Designing a minibinder against a DUF35 domain-containing protein

The target was a DUF35 domain-containing protein from Alphaproteobacteria.

Target sequence: MNHHMRLKYTLPEGDLMHYFAALHRGDALASECSSCGDVAYPARVLCRICGSESVGWVNLSGKATVVQRVDGRNSSYALVRFTGADTLSTVALINPSSQVSTGQLSMPPADRPGLWLTLDKILKEDAHV

Starting binder: GPLPADKFAAIRDLVREARRRLIPPDEIILAIREVFPGLRPVDPNTFVAFEPDDEHNRDWSAIVRRPSPNSPELLIDVIETLRN

In silico complex, binder last:
């Protein structure tokens, strides 16, 4: 016998239009709470700490550090912290074959919107040029 | 110590708070991991967990879905399966 609960959550997008526009350019536009200084990425319209509606915009570099990574058969994802953010973010990985734990926010693929991270590559010394 | 007996209530309360505070879907996914520590992505938009509860002769499952990685929408399914 199964007991099943289904919940749907919807965040209003219109107040986040600047965030989505920046994301399409590959820019990490975060929110900063005017009251407590919390920096959230993805951006928020209400502060997660104090509930203030007085949030501004701050540009982050787009650099991120991997906290945890999960590799599936066909796709890989990571929980990351973007430099300057107080939040964690879930990202898809552009280059899952890289084993480096740092990366850069990427412009999303044309038909796959969302947070995409390109992991940095280890530069290997070549014995021959 | 004993775990909360009702993952439905835990998730319902989490989502109620998320609606009140307008929490982004990514943060909701993180918070669901407090209830389902094994929640894992199977693709960019789908997260699943399976947690046996031998003590209560049941299994818990969660399926968390979104239309795209930064979608404002999240669909959360929690399933309690009673054994035999």
């Amino acid at each position: 016998m199964n007991h099943h609960m289904r919940l749907k959550y919807t965040l209003p997008e219109g107040d986040l239009m600047h965030y989505f526009a920046a994301l399409h350019r590959g820019d990490a536009l975060a929110s900063e709470c005017s009251s407590c200084g919390d920096v959230a990425y993805p951006a928020r319209v209400l502060c997660r700490i104090c509930g203030s509606e007085s949030v501004g915009w701050v540009n982050l570099s787009g650099k991120a550090t991997v906290v945890q990574r999960v590799d599936g058969r066909n796709s890989s994802y990571a929980l990351v912290r973007f430099t300057g953010a107080d939040t964690l973010s879930t990202v898809a990985l552009i280059n899952p074959s890289s084993q480096v734990s740092t990366g850069q926010l990427s412009m999303p693929p044309a038909d796959r919107p969302g947070l995409w991270l390109t992991l940095d590559k280890i530069l290997k010394e070549d014995a021959h040029v | 110590g004993p775990l909360p007996a009702d993952k439905f209530a835990a998730i319902r309360d989490l989502v109620r708070e998320a609606r009140r505070r307008l929490i982004p879907p990514d943060e909701i996914i993180l918070a669901i991991r407090e209830v389902f520590p094994g929640l894992r992505p199977v693709d960019p938009n789908t997260f699943v967990a399976f947690e046996p509860d031998d003590e209560h002769n049941r299994d818990w499952s969660a399926i968390v879905r979104r239309p795209s990685p930064n979608s404002p929408e999240l669909l959360i399914d929690v399933i309690e399966t009673l054994r035999n």

Every structure and outcome here came from prediction, and none was measured.

The first design put isoleucine in place of Arg21, glutamate in place of Arg65 and tyrosine in place of Ile76. Following these edits, predicted binding fell below that of the starting binder, which remained the template, the best design so far. Neither binder was placed reliably on the target, so contacts could not explain the loss.

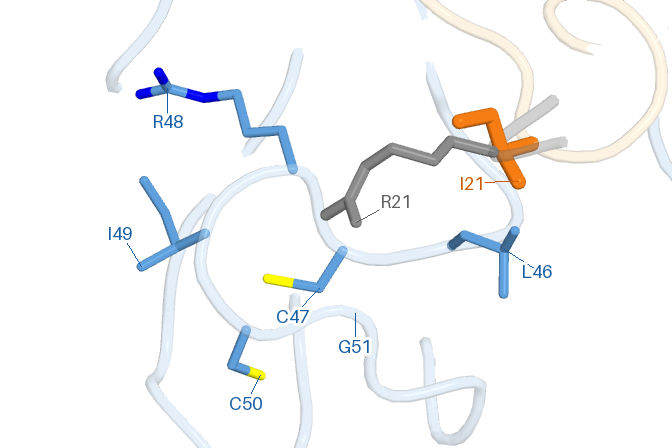
Isoleucine (orange) in place of binder Arg21 (gray), with target residues Leu46 to Gly51 (blue). Each close-up shows one of several predicted models, with close polar atoms joined by dashes; the description keeps to bonds found in a majority of the models.

The next design had methionine in place of Leu22, threonine in place of Arg66 and tyrosine in place of Ile76. Per the model, these loop and strand edits probably impaired recognition. The binder's position stayed uncertain, and they were dropped.

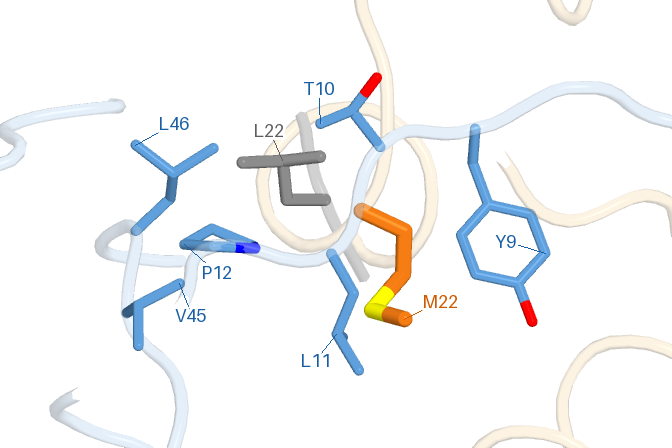
Methionine in place of binder Leu22, with target Tyr9 to Pro12, Val45 and Leu46.

Carrying phenylalanine in place of Arg21 and glutamate in place of Pro44, the modelled complex appeared about as stable as the template. Phe21, in the first helix, only grazed target Leu46, while Glu44, in a loop, brushed target Tyr77 and Arg112. Such glancing contacts presumably added little, and neither edit was kept.

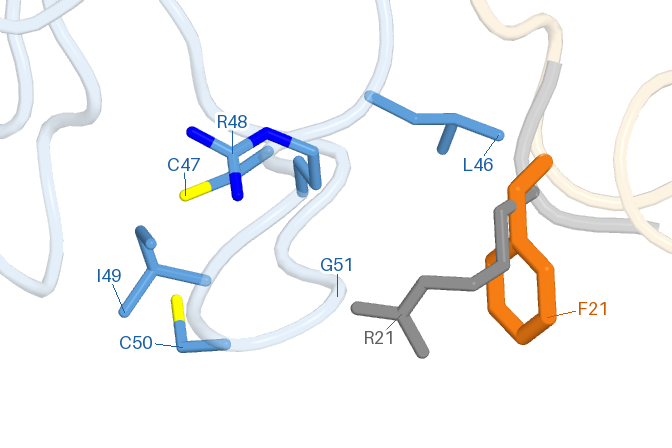
Phenylalanine in place of binder Arg21, with target Leu46 to Gly51.

For valine in place of Ile11, leucine in place of Pro72 and glutamate in place of Asp77, the prediction was weaker binding. No dependable interface emerged to show why, and the template stood.

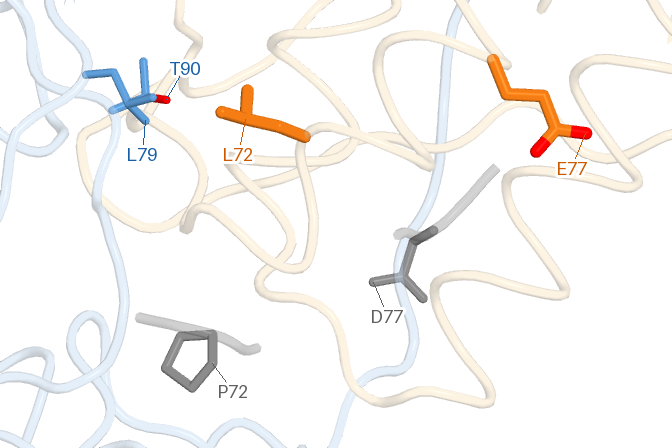
Leucine in place of binder Pro72 and glutamate in place of Asp77, with target Leu79 and Thr90, the old binder overlaid on the new pose.

Following edits that put histidine in place of Glu27 and proline in place of Asp77, computed binding was impaired, and both were discarded. Proline often disrupts strands like the one holding position 77, but the docking was too uncertain to support an explanation.

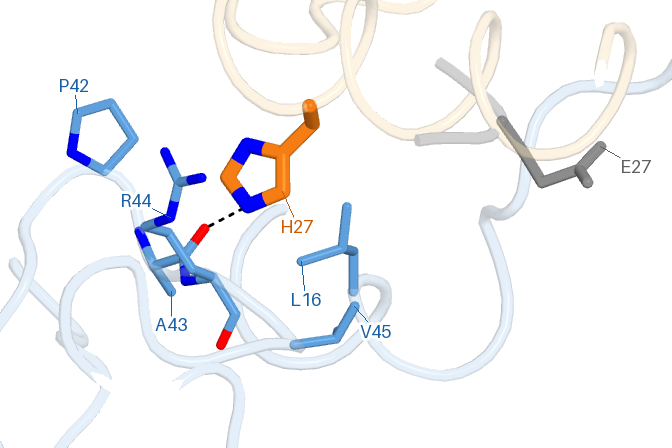
Histidine in place of binder Glu27, with target Leu16 and Pro42 to Val45, the old binder overlaid on the new pose.

Per the model, glutamine in place of Asp26 and phenylalanine in place of Asn70 probably impaired recognition. This helix and loop pair yielded no trustworthy contacts to interpret, and the starting binder remained the template.

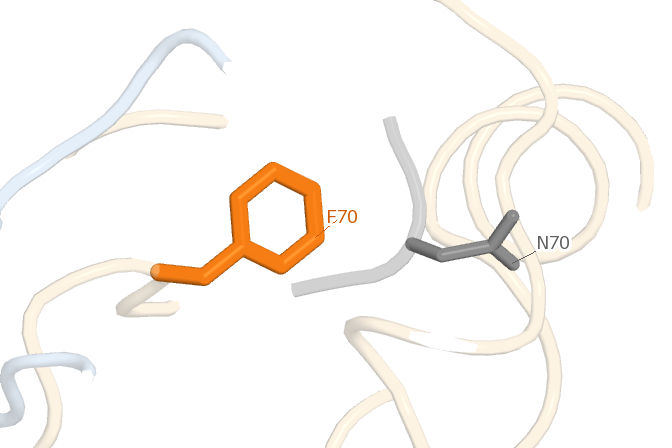
Phenylalanine in place of binder Asn70, the old binder overlaid on the new pose, with no target residue near enough to draw.

Carrying valine in place of Ile28, alanine in place of Ser71 and glutamine in place of Ile79, the modelled complex appeared far more stable than the template. The binder now had a well-defined position. Val28, in the second helix, packed against target Tyr9, and Ala71, in a loop, met target Pro113, both pairing small nonpolar groups with rings. Gln79, in the fourth strand, lay against target Asn2 and His4, polar neighbours that may suit an amide. No edit could be credited alone, and all three entered the new template.

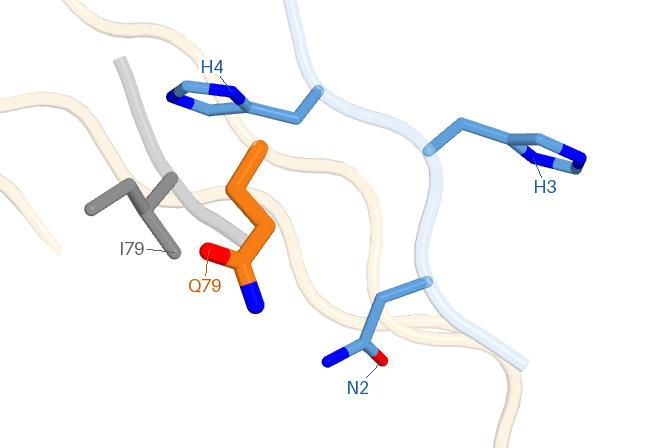
Glutamine in place of binder Ile79, with target Asn2, His3 and His4.

For serine in place of Pro67 and glutamate in place of Asp77, predicted binding improved. In its loop, Pro67 had grazed target Arg112, whereas Ser67 grazed target Pro113. In the fourth strand, Asp77 had formed a salt bridge with target Arg6. Glu77 lost that bridge but still rested against the arginine and hydrogen-bonded to target His4, perhaps through its longer reach. Binder Leu74 also gained packing with target Tyr9. Both edits joined the template, although Glu77 had earlier appeared in a losing design, so any benefit from it may depend on context.

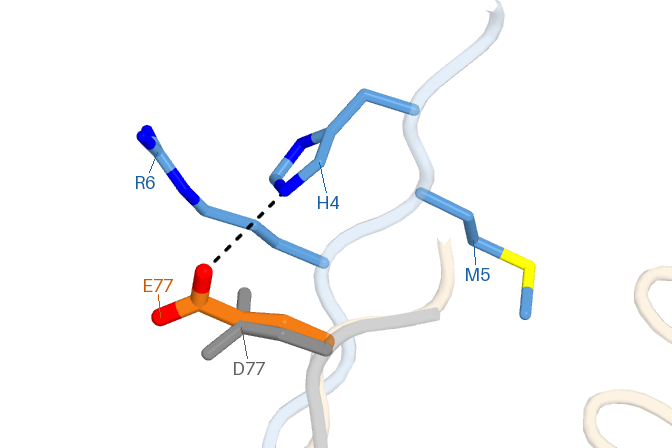
Glutamate in place of binder Asp77, with target His4, Met5 and Arg6.

Following edits that put aspartate in place of Asn70 and histidine in place of Leu82, predicted binding dropped sharply. Asn70, in a loop, had hydrogen-bonded to target Thr90, including its backbone, and packed against target Leu115. Leu82, in the fourth strand, had paired backbones and packed with target Met1. Aspartate lacks asparagine's side-chain hydrogen-bond donor, and histidine is more polar than leucine, so either might explain why the binder lost its defined position. Neither was kept.

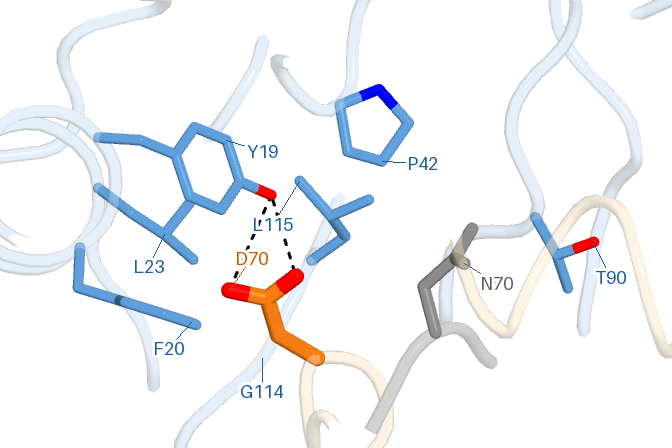
Aspartate in place of binder Asn70, with target residues including Phe20, Thr90 and Leu115.

Per the model, alanine in place of both Leu22 and Pro24 probably impaired recognition severely. From its loop, Leu22 had nestled among target Leu11, Pro12, Leu16 and Val45, of which Ala22 reached only Pro12. Pro24 had rested on target Pro42 and Arg44, whereas Ala24 merely brushed target Leu11 and Pro42. Binder Ser68 also lost its packing with target Trp116. The alanines likely left a largely nonpolar patch underfilled, and the template stood.

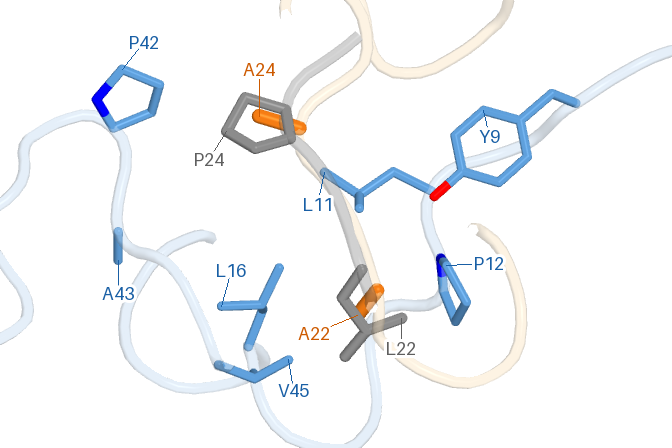
Alanine in place of binder Leu22 and Pro24, with target residues including Leu11, Pro12, Leu16, Pro42 and Val45.

Carrying methionine in place of Pro72 and valine in place of Gln79, the modelled complex appeared far less stable than the template. Pro72 had shared a backbone hydrogen bond with target Leu11 and packed against target Phe20 and Pro113, while Gln79 had touched target Asn2. The new design could not be placed reliably, possibly because proline's rigidity had shaped its loop, and it was set aside.

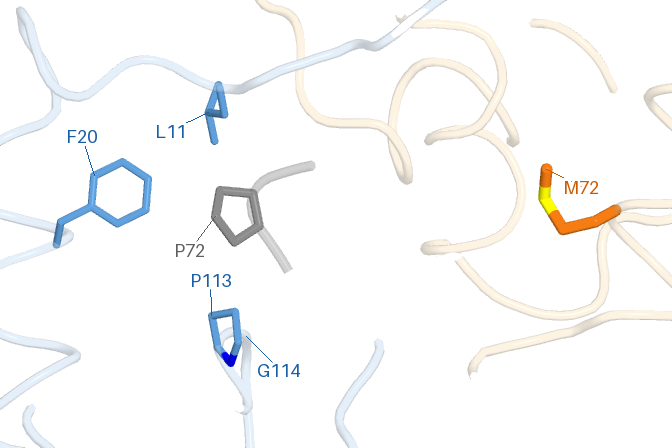
Methionine in place of binder Pro72, overlaid on the template's pose, with target Leu11, Phe20, Pro113 and Gly114.

For tryptophan in place of Phe8, lysine in place of Ile11 and phenylalanine in place of Leu22, the prediction was much weaker binding. In the first helix, Trp8 retained the contacts with target His3, His4 and Met5, but Lys11 found no steady partner where Ile11 had met that methionine. Phe22 kept target Pro12 and Val45 but lost target Leu11 and Leu16, suggesting that shape mattered more than bulk. Binder Pro25 gained packing with target Tyr9, while target Asn2 lost its packing with binder Gln79 and its hydrogen bond with binder Thr81. The edits were dropped.

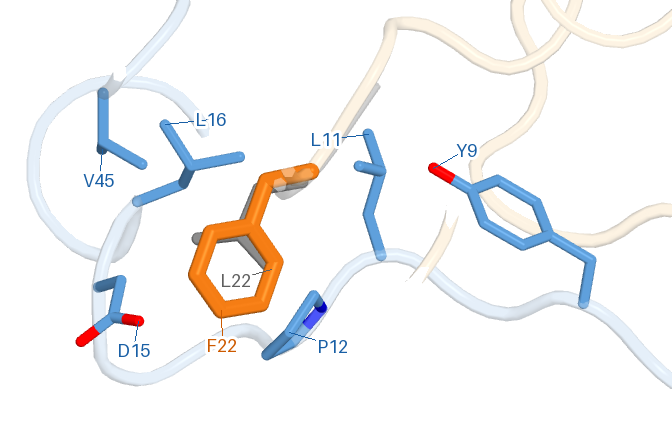
Phenylalanine in place of binder Leu22, with target residues including Leu11, Pro12, Leu16 and Val45.

Following edits that put alanine in place of Phe8 and arginine in place of Gln79, computed binding was about unchanged. Ala8 kept only target Met5, Arg79 traded target Asn2 for faint contact with target His3 and His4, and binder Thr81 lost its hydrogen bond to target Asn2. The lost contacts therefore seemed dispensable, unless the edits offset each other. The template was retained.

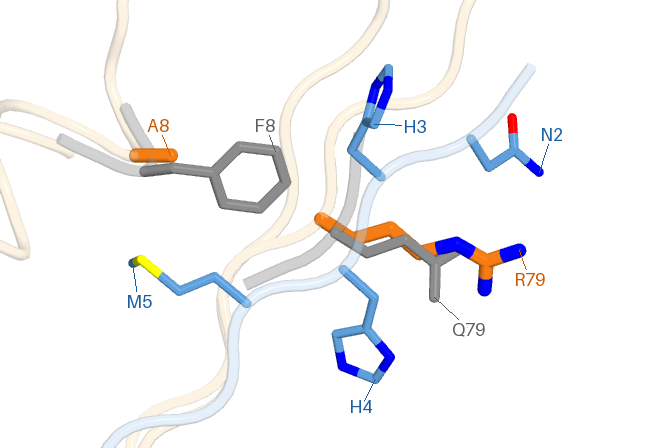
Alanine in place of binder Phe8 and arginine in place of Gln79, with target Asn2 to Met5.

Per the model, leucine in place of Pro69 and phenylalanine in place of Leu82 probably impaired recognition greatly. Pro69, in a loop, had fitted against target Tyr77, Thr90, Val91 and Ala92 and shared a backbone hydrogen bond with target Leu115. Leu82 had lain against target Met1. Larger side chains may have fitted either site poorly, since no convincing arrangement remained. Neither edit was kept.

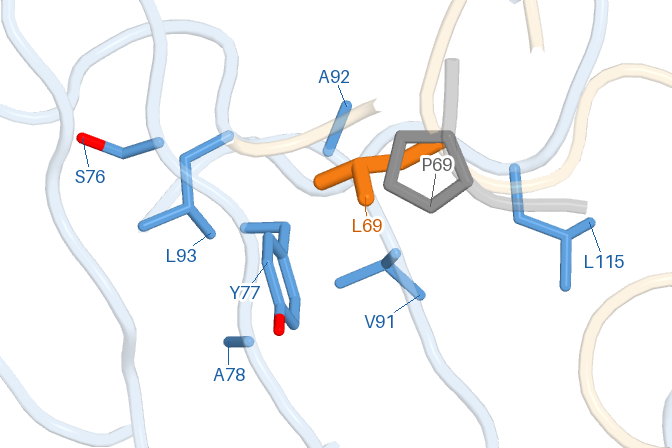
Leucine in place of binder Pro69, overlaid on the template's pose, with target residues including Tyr77, Val91, Ala92 and Leu115.

Carrying phenylalanine in place of both Pro25 and Glu27, and asparagine in place of Pro69, the modelled complex appeared far less stable than the template. In the second helix, Pro25 had packed against target Leu11, and Glu27 had formed a salt bridge with target Arg44. Removing that charge and both proline rings plausibly explained why the binder's placement became uncertain. The template stood.

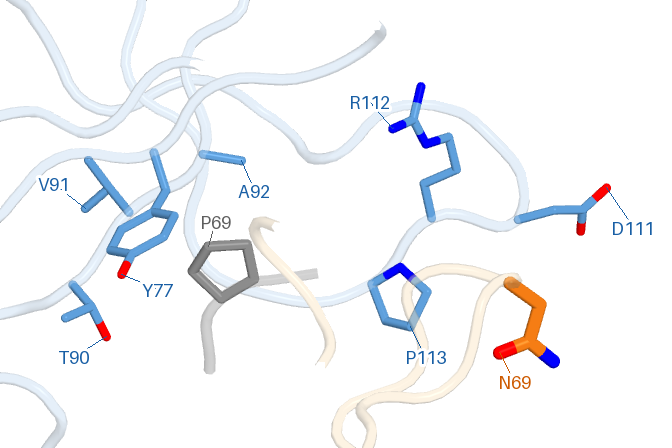
Asparagine in place of binder Pro69, overlaid on the template's pose, with target residues including Tyr77 and Thr90 to Ala92.

For arginine in place of both Ala18 and Glu80, predicted binding was greatly weakened. Ala18, in the first helix, had packed against target Tyr9 and hydrogen-bonded to it through its backbone. Glu80, in the fourth strand, had made backbone and side-chain hydrogen bonds with target His3. Bulky positive side chains may have disturbed either site. The binder had no reliable placement, and both edits were dropped.

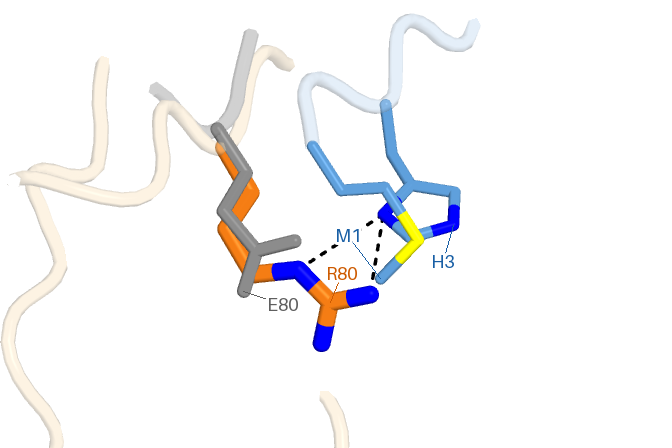
Arginine in place of binder Glu80, with target Met1 and His3.

The best design overall carried Val28, Ser67, Ala71, Glu77 and Gln79. It was predicted to bind far better than the start, with a confidently modelled interface.

Final binder: GPLPADKFAAIRDLVREARRRLIPPDEVILAIREVFPGLRPVDPNTFVAFEPDDEHNRDWSAIVRRSSPNAPELLIEVQETLRN

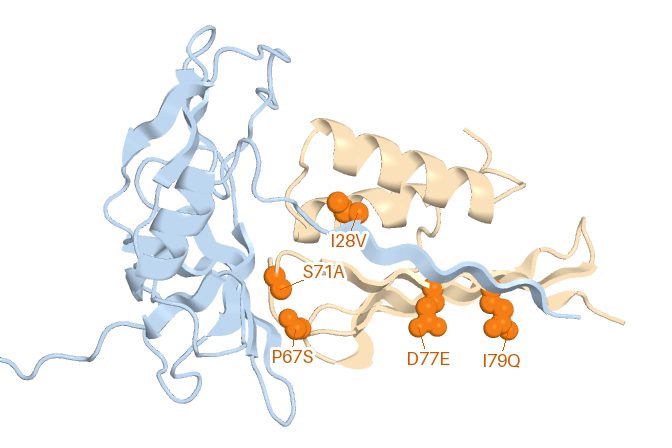
The final complex, with the target pale blue, the binder pale orange and side chains that differ from the start as orange spheres.

The predictions favored a binder whose fourth strand paired with the target's N-terminal stretch, joining the backbones of binder Leu74, Ile76, Val78, Glu80 and Leu82 to target Tyr9, Leu7, Met5, His3 and Met1. Glutamates at binder positions 77 and 80 added hydrogen bonds to target histidines. They also favored well-fitted nonpolar side chains, with binder Ile11 on target Met5, binder Ala18 and Val28 on target Tyr9, and binder Leu22 and Pro24 across the patch around target Pro12 and Pro42. A binder loop completed the grip, with proline at 69 and 72, a hydrogen-bonding amide at 70 and a small alanine at 71.

Binder positions 8 and 79 seemed to tolerate some change. The predictions disfavored designs that replaced the interface prolines at 24, 25, 69 or 72, shrank or enlarged Leu22, put an aromatic ring at 27 or 82, introduced charge at 11, 18 or 70, or reversed it at 80. Because every edit came with others, each of these preferences remained an inference.